The target is a bacterial EF-hand domain-containing protein, or possibly one domain of it. The site is mostly helical and includes its C-terminal end.

Target sequence: MHRYTKAQKKKLRELAGIANERELDQEMEKLFQHFENWRSGKISCFELSDLIHKFHQGASREIWTTYAYGDPDTAVSRALVLGFLKREEISEELLKILEPRTDLFR

Starting 90-residue minibinder: NKKKEENKKIAIKQLEQLIKMIKKGEISLATIAIALKDMMEKAKKAGRYNVLGMLSSLRERVEKAIEKEEDKIDKFDKDQLIIILLKAMR

Folding the sequences together gives this model.
């Protein structure tokens, strides 16, 4: 449990914040496509309203839960597997510590 | 069917790692909930609906424990959690 230095804990919180934004941005792009589809006539206002609701109760809520309640090292490990963080953005020392936790998401 | 078999294989590996970490006591309830959510999605894609049901029930219990401000497995029924996860590996 206490395998991180103070500096590593700070870095993990920073990286988790970056991952949080990147993951939510991806979902925002999907939501934007629904708005474009509505404007172009491909879907109705009722379909768009339903999609906004599903975004809020689904992906948005789940991302918030992951980063608000999740341990920063878990969030960073998950983000590495999902591609929201690149290995080059993380020190080799920290990557070695995170390796077993990344297996939870492979 | 190759993709479906690969997804089943991956989900089993994830479950094995989760059980290992639970036995070591090196995992929070919050992390367990996040891992269960990911495994539920994979079980759903693999068409393993009995496994999905078991994981969903377990996730609900873990989330209720988190709401009670339990942040470690120590107060949760560790053995019951492991038994359910082992059944999910079948």
């Amino acid at each position: 449990m206490h395998r991180y230095t103070k500096a590593q804990k700070k870095k993990l919180r920073e990286l988790a914040g970056i991952a949080n934004e990147r993951e939510l941005d991806q979902e925002m792009e999907k939501l934007f496509q629904h708005f474009e589809n509505w404007r172009s006539g491909k879907i109705s206002c009722f379909e768009l309203s339903d999609l906004i609701h599903k975004f809020h109760q689904g992906a948005s809520r789940e991302i918030w839960t992951t980063y608000a309640y999740g341990d920063p090292d878990t969030a960073v490990s998950r983000a590495l597997v999902l591609g929201f963080l690149k290995r080059e953005e993380i020190s080799e020392e920290l990557l070695k510590i995170l390796e077993p936790r990344t297996d939870l998401f492979r | 069917n190759k993709k479906k078999e690969e997804n089943k294989k991956i989900a089993i590996k994830q479950l094995e790692q989760l059980i290992k970490m639970i036995k070591k006591g090196e995992i929070s309830l919050a992390t367990i909930a996040i891992a269960l959510k990911d495994m539920m999605e994979k079980a759903k894609k693999a068409g393993r609906y009995n496994v999905l049901g078991m994981l969903s029930s377990l996730r609900e219990r873990v989330e209720k424990a988190i709401e009670k401000e339990e942040d470690k497995i120590d107060k949760f029924d560790k053995d019951q959690l492991i038994i359910i996860l082992l059944k999910a590996m079948r």

Structures and outcomes here are all computed, so every change in binding is a prediction rather than a measurement. Each variant is made from the incumbent, the best design so far, and compared with it. Mutations are always in the binder.

## T31S+A35V

In binder helix 2, T31 hydrogen-bonds to target D71 and T74, and A35 grazes target F105. Should I expect T31S+A35V to leave binding intact, or change it?

Change it, much for the better, in the prediction. S31 keeps those bonds and adds one to the target's D71 backbone, while V35 nestles against target L104 and F105. A smaller hydroxyl side chain and a larger hydrophobic one may each fit better, but their effects cannot be separated. This variant becomes the incumbent.

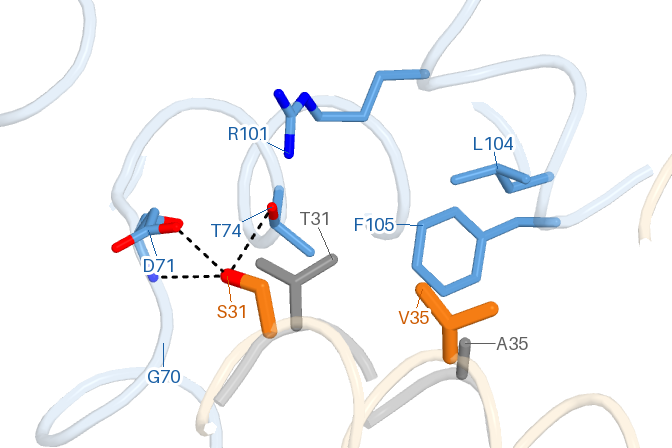
T31S+A35V, with old side chains gray, new ones orange and target residues, including D71, T74, L104 and F105, blue. Here and below, any dashes link polar atoms that lie close in one sampled model; a bond that most other predictions lack is treated as absent in the text.

## I10L+Q14E

In binder helix 1, I10 brushes target R106, and Q14 hydrogen-bonds to the target backbone at D103, L104 and R106. Gain, loss or no change from I10L+Q14E?

A predicted loss. L10 makes no lasting contact, and E14 keeps only the backbone bond to R106. Glutamate lacks glutamine's amide donor, which may account for the missing bonds.

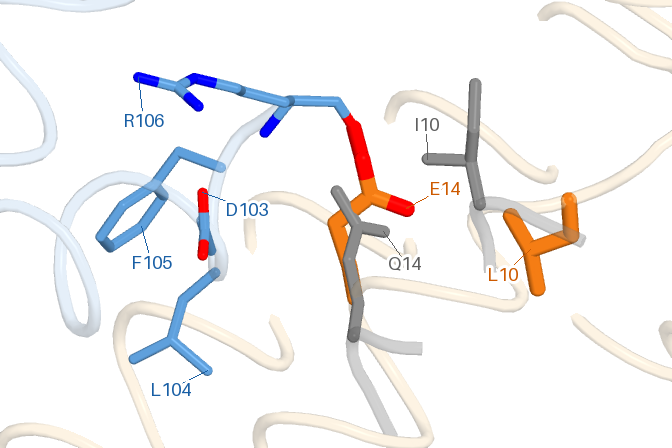
I10L+Q14E beside target D103, L104 and R106.

## I66V

Binder I66, in helix 3, has no lasting contact with the target. Is I66V an upgrade?

No, more of a sidegrade in the model. V66 also stays off the target, so trimming it probably matters little to the interface. The incumbent stays.

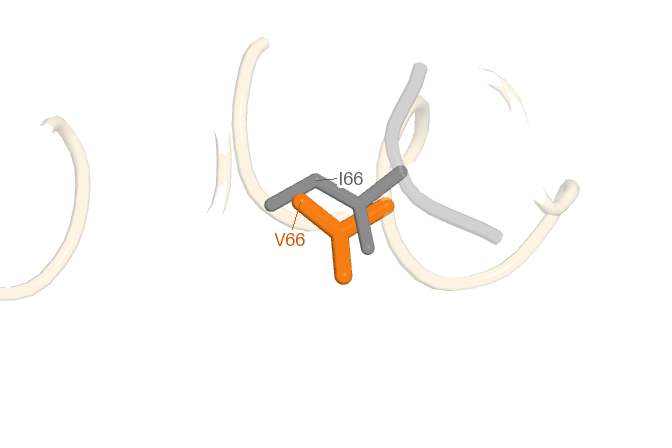
I66V, with no target residue close enough to draw.

## Q14E+Q17L

Binder Q14 bonds to the target's C-terminal backbone, and Q17, a turn along, rests against target L104. I need a binder at least as good as the incumbent. Does Q14E+Q17L clear that bar?

No, it is predicted to fall far short. L17 touches target D103 and L104, but E14 merely leans on target R106. Losing the backbone bonds is a likely contributor.

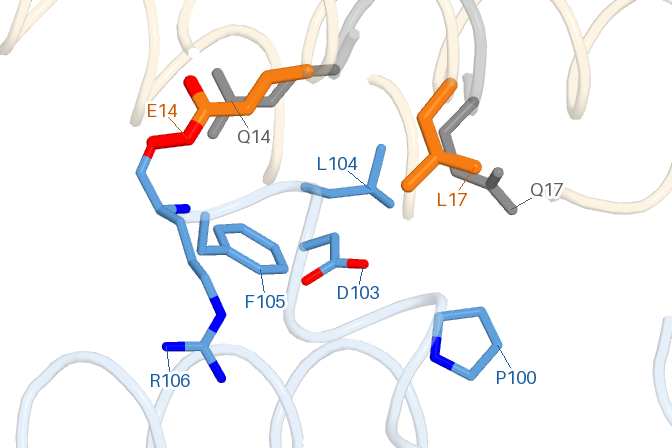
Q14E+Q17L near target D103, L104 and R106.

## M21D+S31Y

Binder M21, in helix 1, lies against target P100, R101 and L104, while S31 bonds to target D71 and T74. Could M21D+S31Y boost affinity?

No, predicted affinity drops sharply. The binder docks differently, and neither new residue holds a contact. A charge on a hydrophobic patch, a bulky ring in a small space, or both could be responsible.

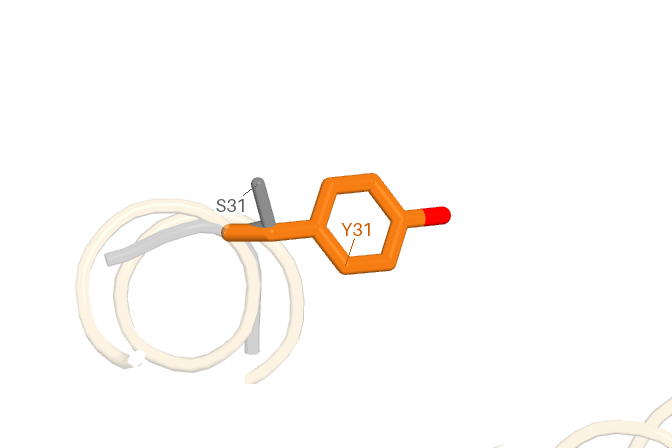
S31Y, with the old binder laid onto the new pose and no target residue close enough to draw.

## Q14H+S28G

Binder Q14 bonds to the target backbone, and S28, in the loop before helix 2, bonds to target D71. Should I expect Q14H+S28G to preserve binding, or change it?

Change it, for the worse, by the model. Of the backbone bonds, H14 retains only that to target D103, and G28 scarcely reaches D71. Either loss could explain the result.

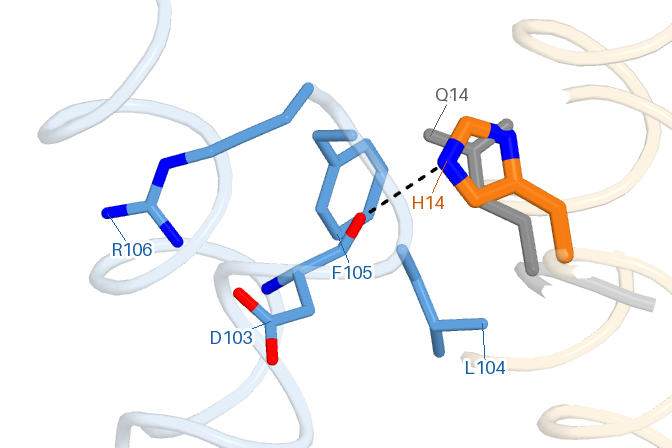
Q14H beside target D103, L104 and R106.

## E26A+S31R

Binder loop residue E26 hydrogen-bonds through its backbone to target R101, and S31 engages target D71 and T74. Gain, loss or no change from E26A+S31R?

A computed loss. The pose shifts, leaving both new residues without steady contacts. Arginine might seem a partner for D71 but, like tyrosine, may be too large here, though neither is tested alone.

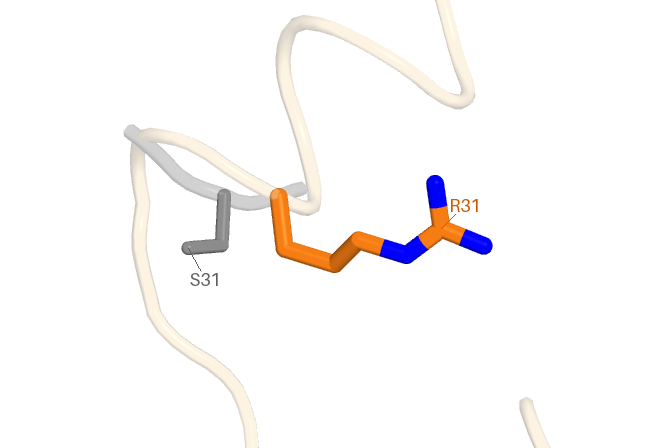
S31R, with the old binder superimposed on the new pose and no target residue within drawing range.

## I10Q+Q17Y

Binder I10 skims target R106, and Q17 touches target L104. Is I10Q+Q17Y an upgrade?

No, a large predicted downgrade. Q10 bonds to the target's R106 backbone and Y17 meets target D103 and L104. However, binder Q14 loses its bonds to D103 and R106, and binder M21 leaves target P100. The new contacts seem to displace more useful ones.

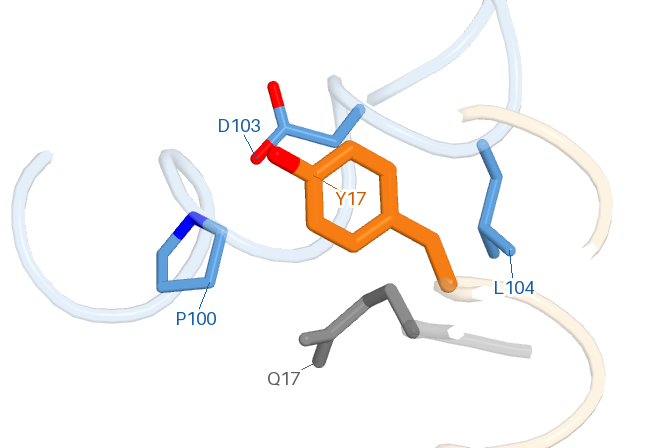
Q17Y near target P100, D103 and L104.

## M21D+K42Y

Binder M21 covers target P100, R101 and L104, and K42, in helix 2, bonds to the target backbone at F105 and R106. Does M21D+K42Y at least match the incumbent?

No, it falls well short in the prediction. D21 forms a salt bridge with target R101, while Y42 only grazes R106. The bridge apparently cannot make up for the lost hydrophobic contact and lysine bonds together.

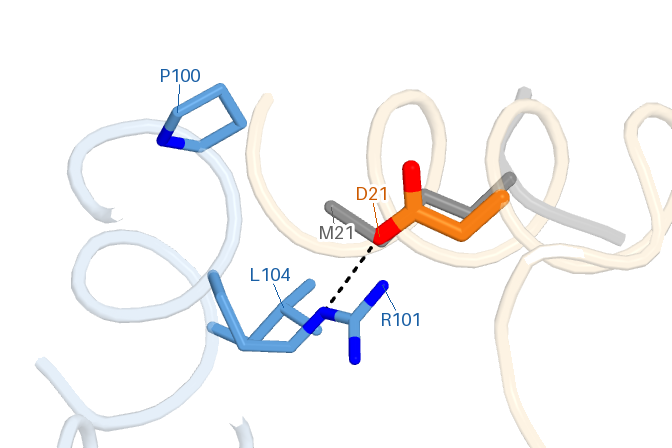
M21D beside target P100, R101 and L104.

## L18R+A30R

Binder L18, in helix 1, lightly touches target L104, and A30, in helix 2, sits against target Y69. Could L18R+A30R strengthen binding?

No, it is predicted to weaken it greatly. R30 still meets Y69, and R18 bonds to the L104 backbone, but binder Q14 loses its hold on target D103 and L104. The long arginine at 18 may crowd it out.

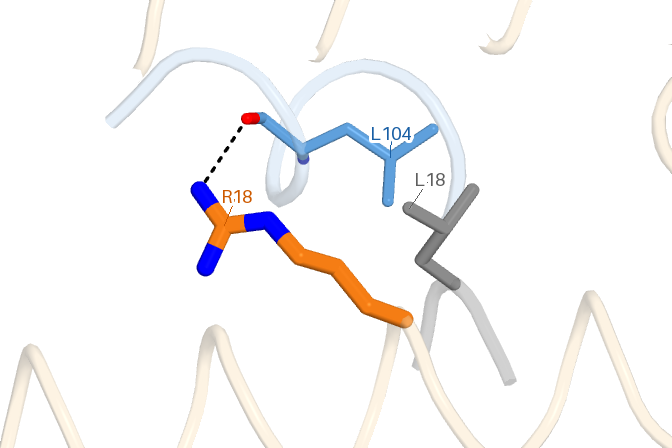
L18R next to target L104.

## V35K

Binder V35 nestles against target L104 and F105. Should I expect V35K to leave binding intact, or alter it?

Alter it, much for the worse, as modelled. K35 bonds to the L104 backbone and still touches F105, while binder K42 loses its bond to target R106. This lone mutation suggests that the hydrophobic patch tolerates a charge poorly.

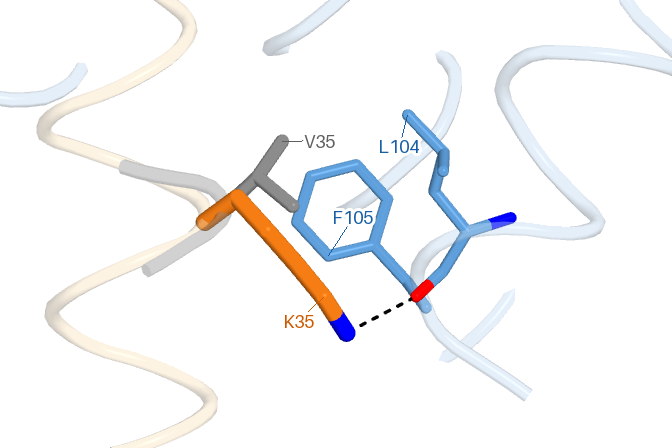
V35K against target L104 and F105.

## S28N

Binder S28 hydrogen-bonds to target D71. Gain, loss or no change from S28N?

A predicted gain. N28 keeps that bond, rests against D71 and bonds to it through its own backbone too, and reaches the backbone of target Y69. The longer amide probably ties the binder and target loops together more closely. This variant is the new incumbent.

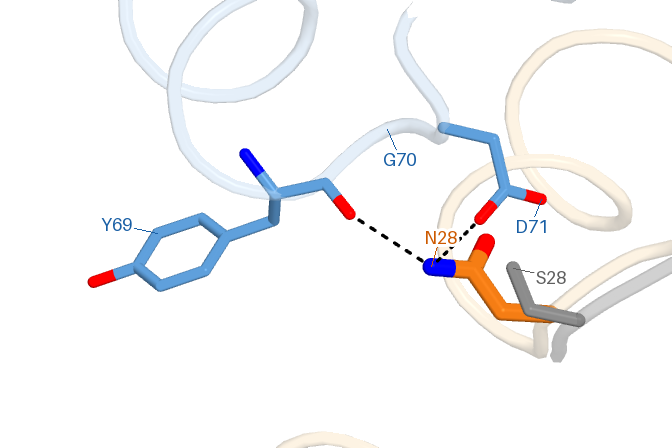
S28N beside target Y69, G70 and D71.

## E26K

Binder E26 uses its backbone to bond to target R101. Is E26K an upgrade?

No, a modelled downgrade. K26 keeps the bond and adds contact with target M1, so the contacts alone do not explain it. A positive charge near R101 may be unfavorable.

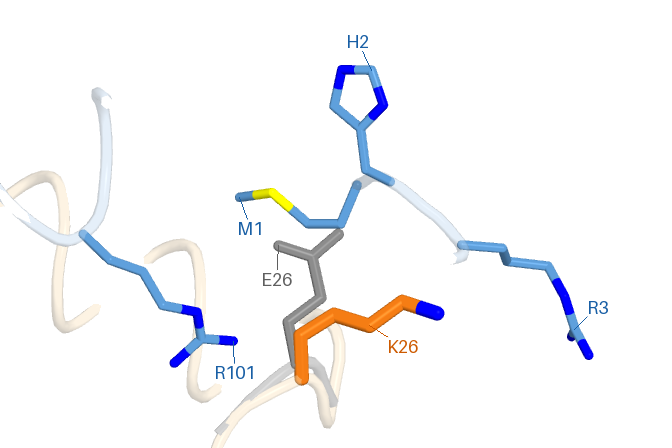
E26K near target M1, H2, R3 and R101.

## Q17I+I34A

Binder Q17 touches target L104, and I34, in helix 2, lies against target T66 and F105. I need at least the incumbent's performance. Does Q17I+I34A deliver it?

No, it is predicted to fall short. I17 meets target D103 and L104, but A34 only skims T66 and F105, and binder S31 loses its bond to target T74. Alanine may leave a gap, though I17 could share the blame.

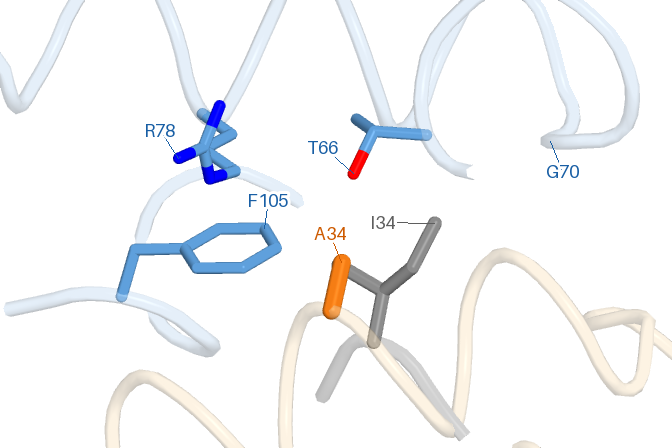
I34A among target T66, R78 and F105.

## Q17L

Binder Q17 rests against target L104. Could Q17L alone boost affinity?

No, it likely reduces it, according to the model. L17 adds contact with target D103, while binder M21 loses target P100. Tyrosine, isoleucine and leucine here all appear in weaker variants, suggesting that this spot suits a polar amide better.

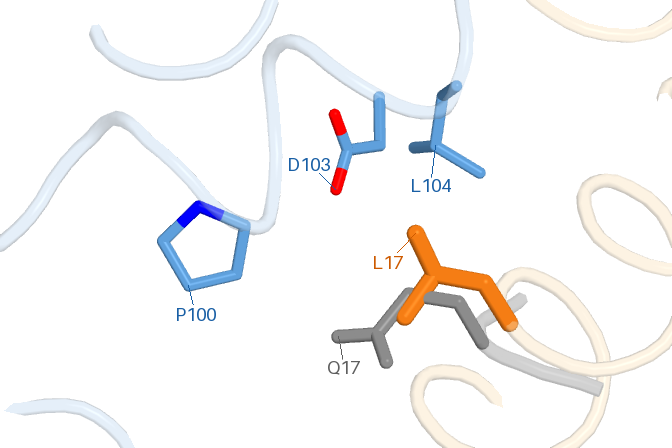
Q17L beside target P100, D103 and L104.

## K24G+K42R

Binder K24, in helix 1, has no steady target contact, and K42 bonds to the target backbone at F105 and R106. Should I expect K24G+K42R to preserve binding, or change it?

Change it, for the worse, in the prediction. G24 brushes target M1. R42 bonds to the target backbone at L104 and R106, and binder Q14 loses its L104 bond. Arginine may compete with Q14, or glycine may loosen the helix.

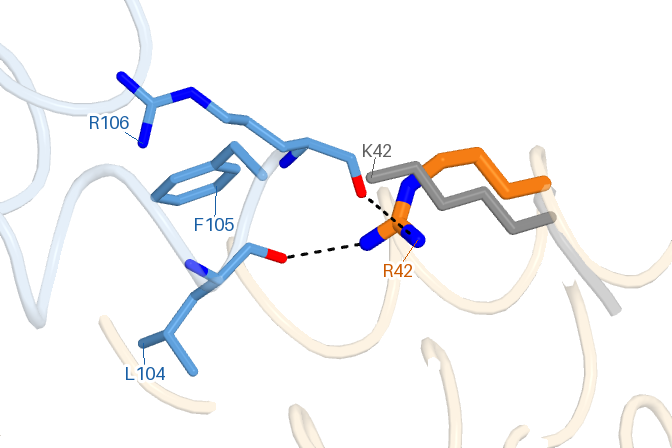
K42R beside target L104, F105 and R106.

## What the target wants

The best design carries T31S+A35V+S28N. It is predicted to bind far better than the start, with a confidently modelled interface.

Final sequence: NKKKEENKKIAIKQLEQLIKMIKKGEINLASIAIVLKDMMEKAKKAGRYNVLGMLSSLRERVEKAIEKEEDKIDKFDKDQLIIILLKAMR

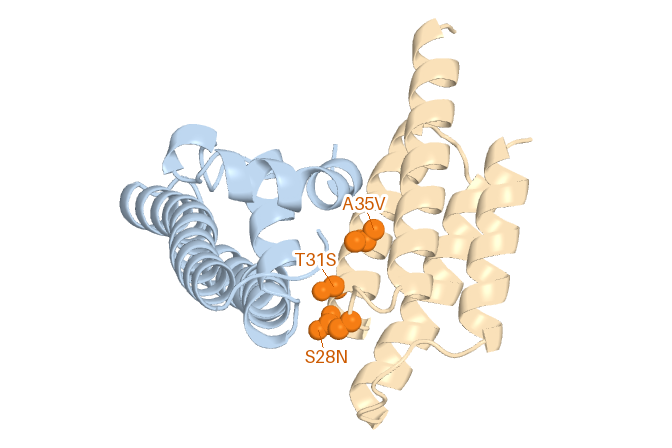
The final complex, with the target pale blue, the binder pale orange and side chains that differ from the start as orange spheres.

The predictions favor hydrophobic binder residues M21, I34 and V35 around target L104 and F105, with binder Q14 and K42 bonding to the target's C-terminal backbone. Near target Y69, D71 and T74, they favor compact polar side chains, asparagine at binder position 28 and serine at 31. Glutamine at 17 and glutamate at 26 each beat a single replacement.

They disfavor a positive charge at binder positions 26 or 35 and leucine at 17. Less certainly, since these come from paired mutations, they disfavor bulk at 31, aspartate at 21, arginine at 18, alanine at 34 and replacing Q14 or K42. New contacts that disturb Q14's backbone bonds tend to accompany weaker predicted binding.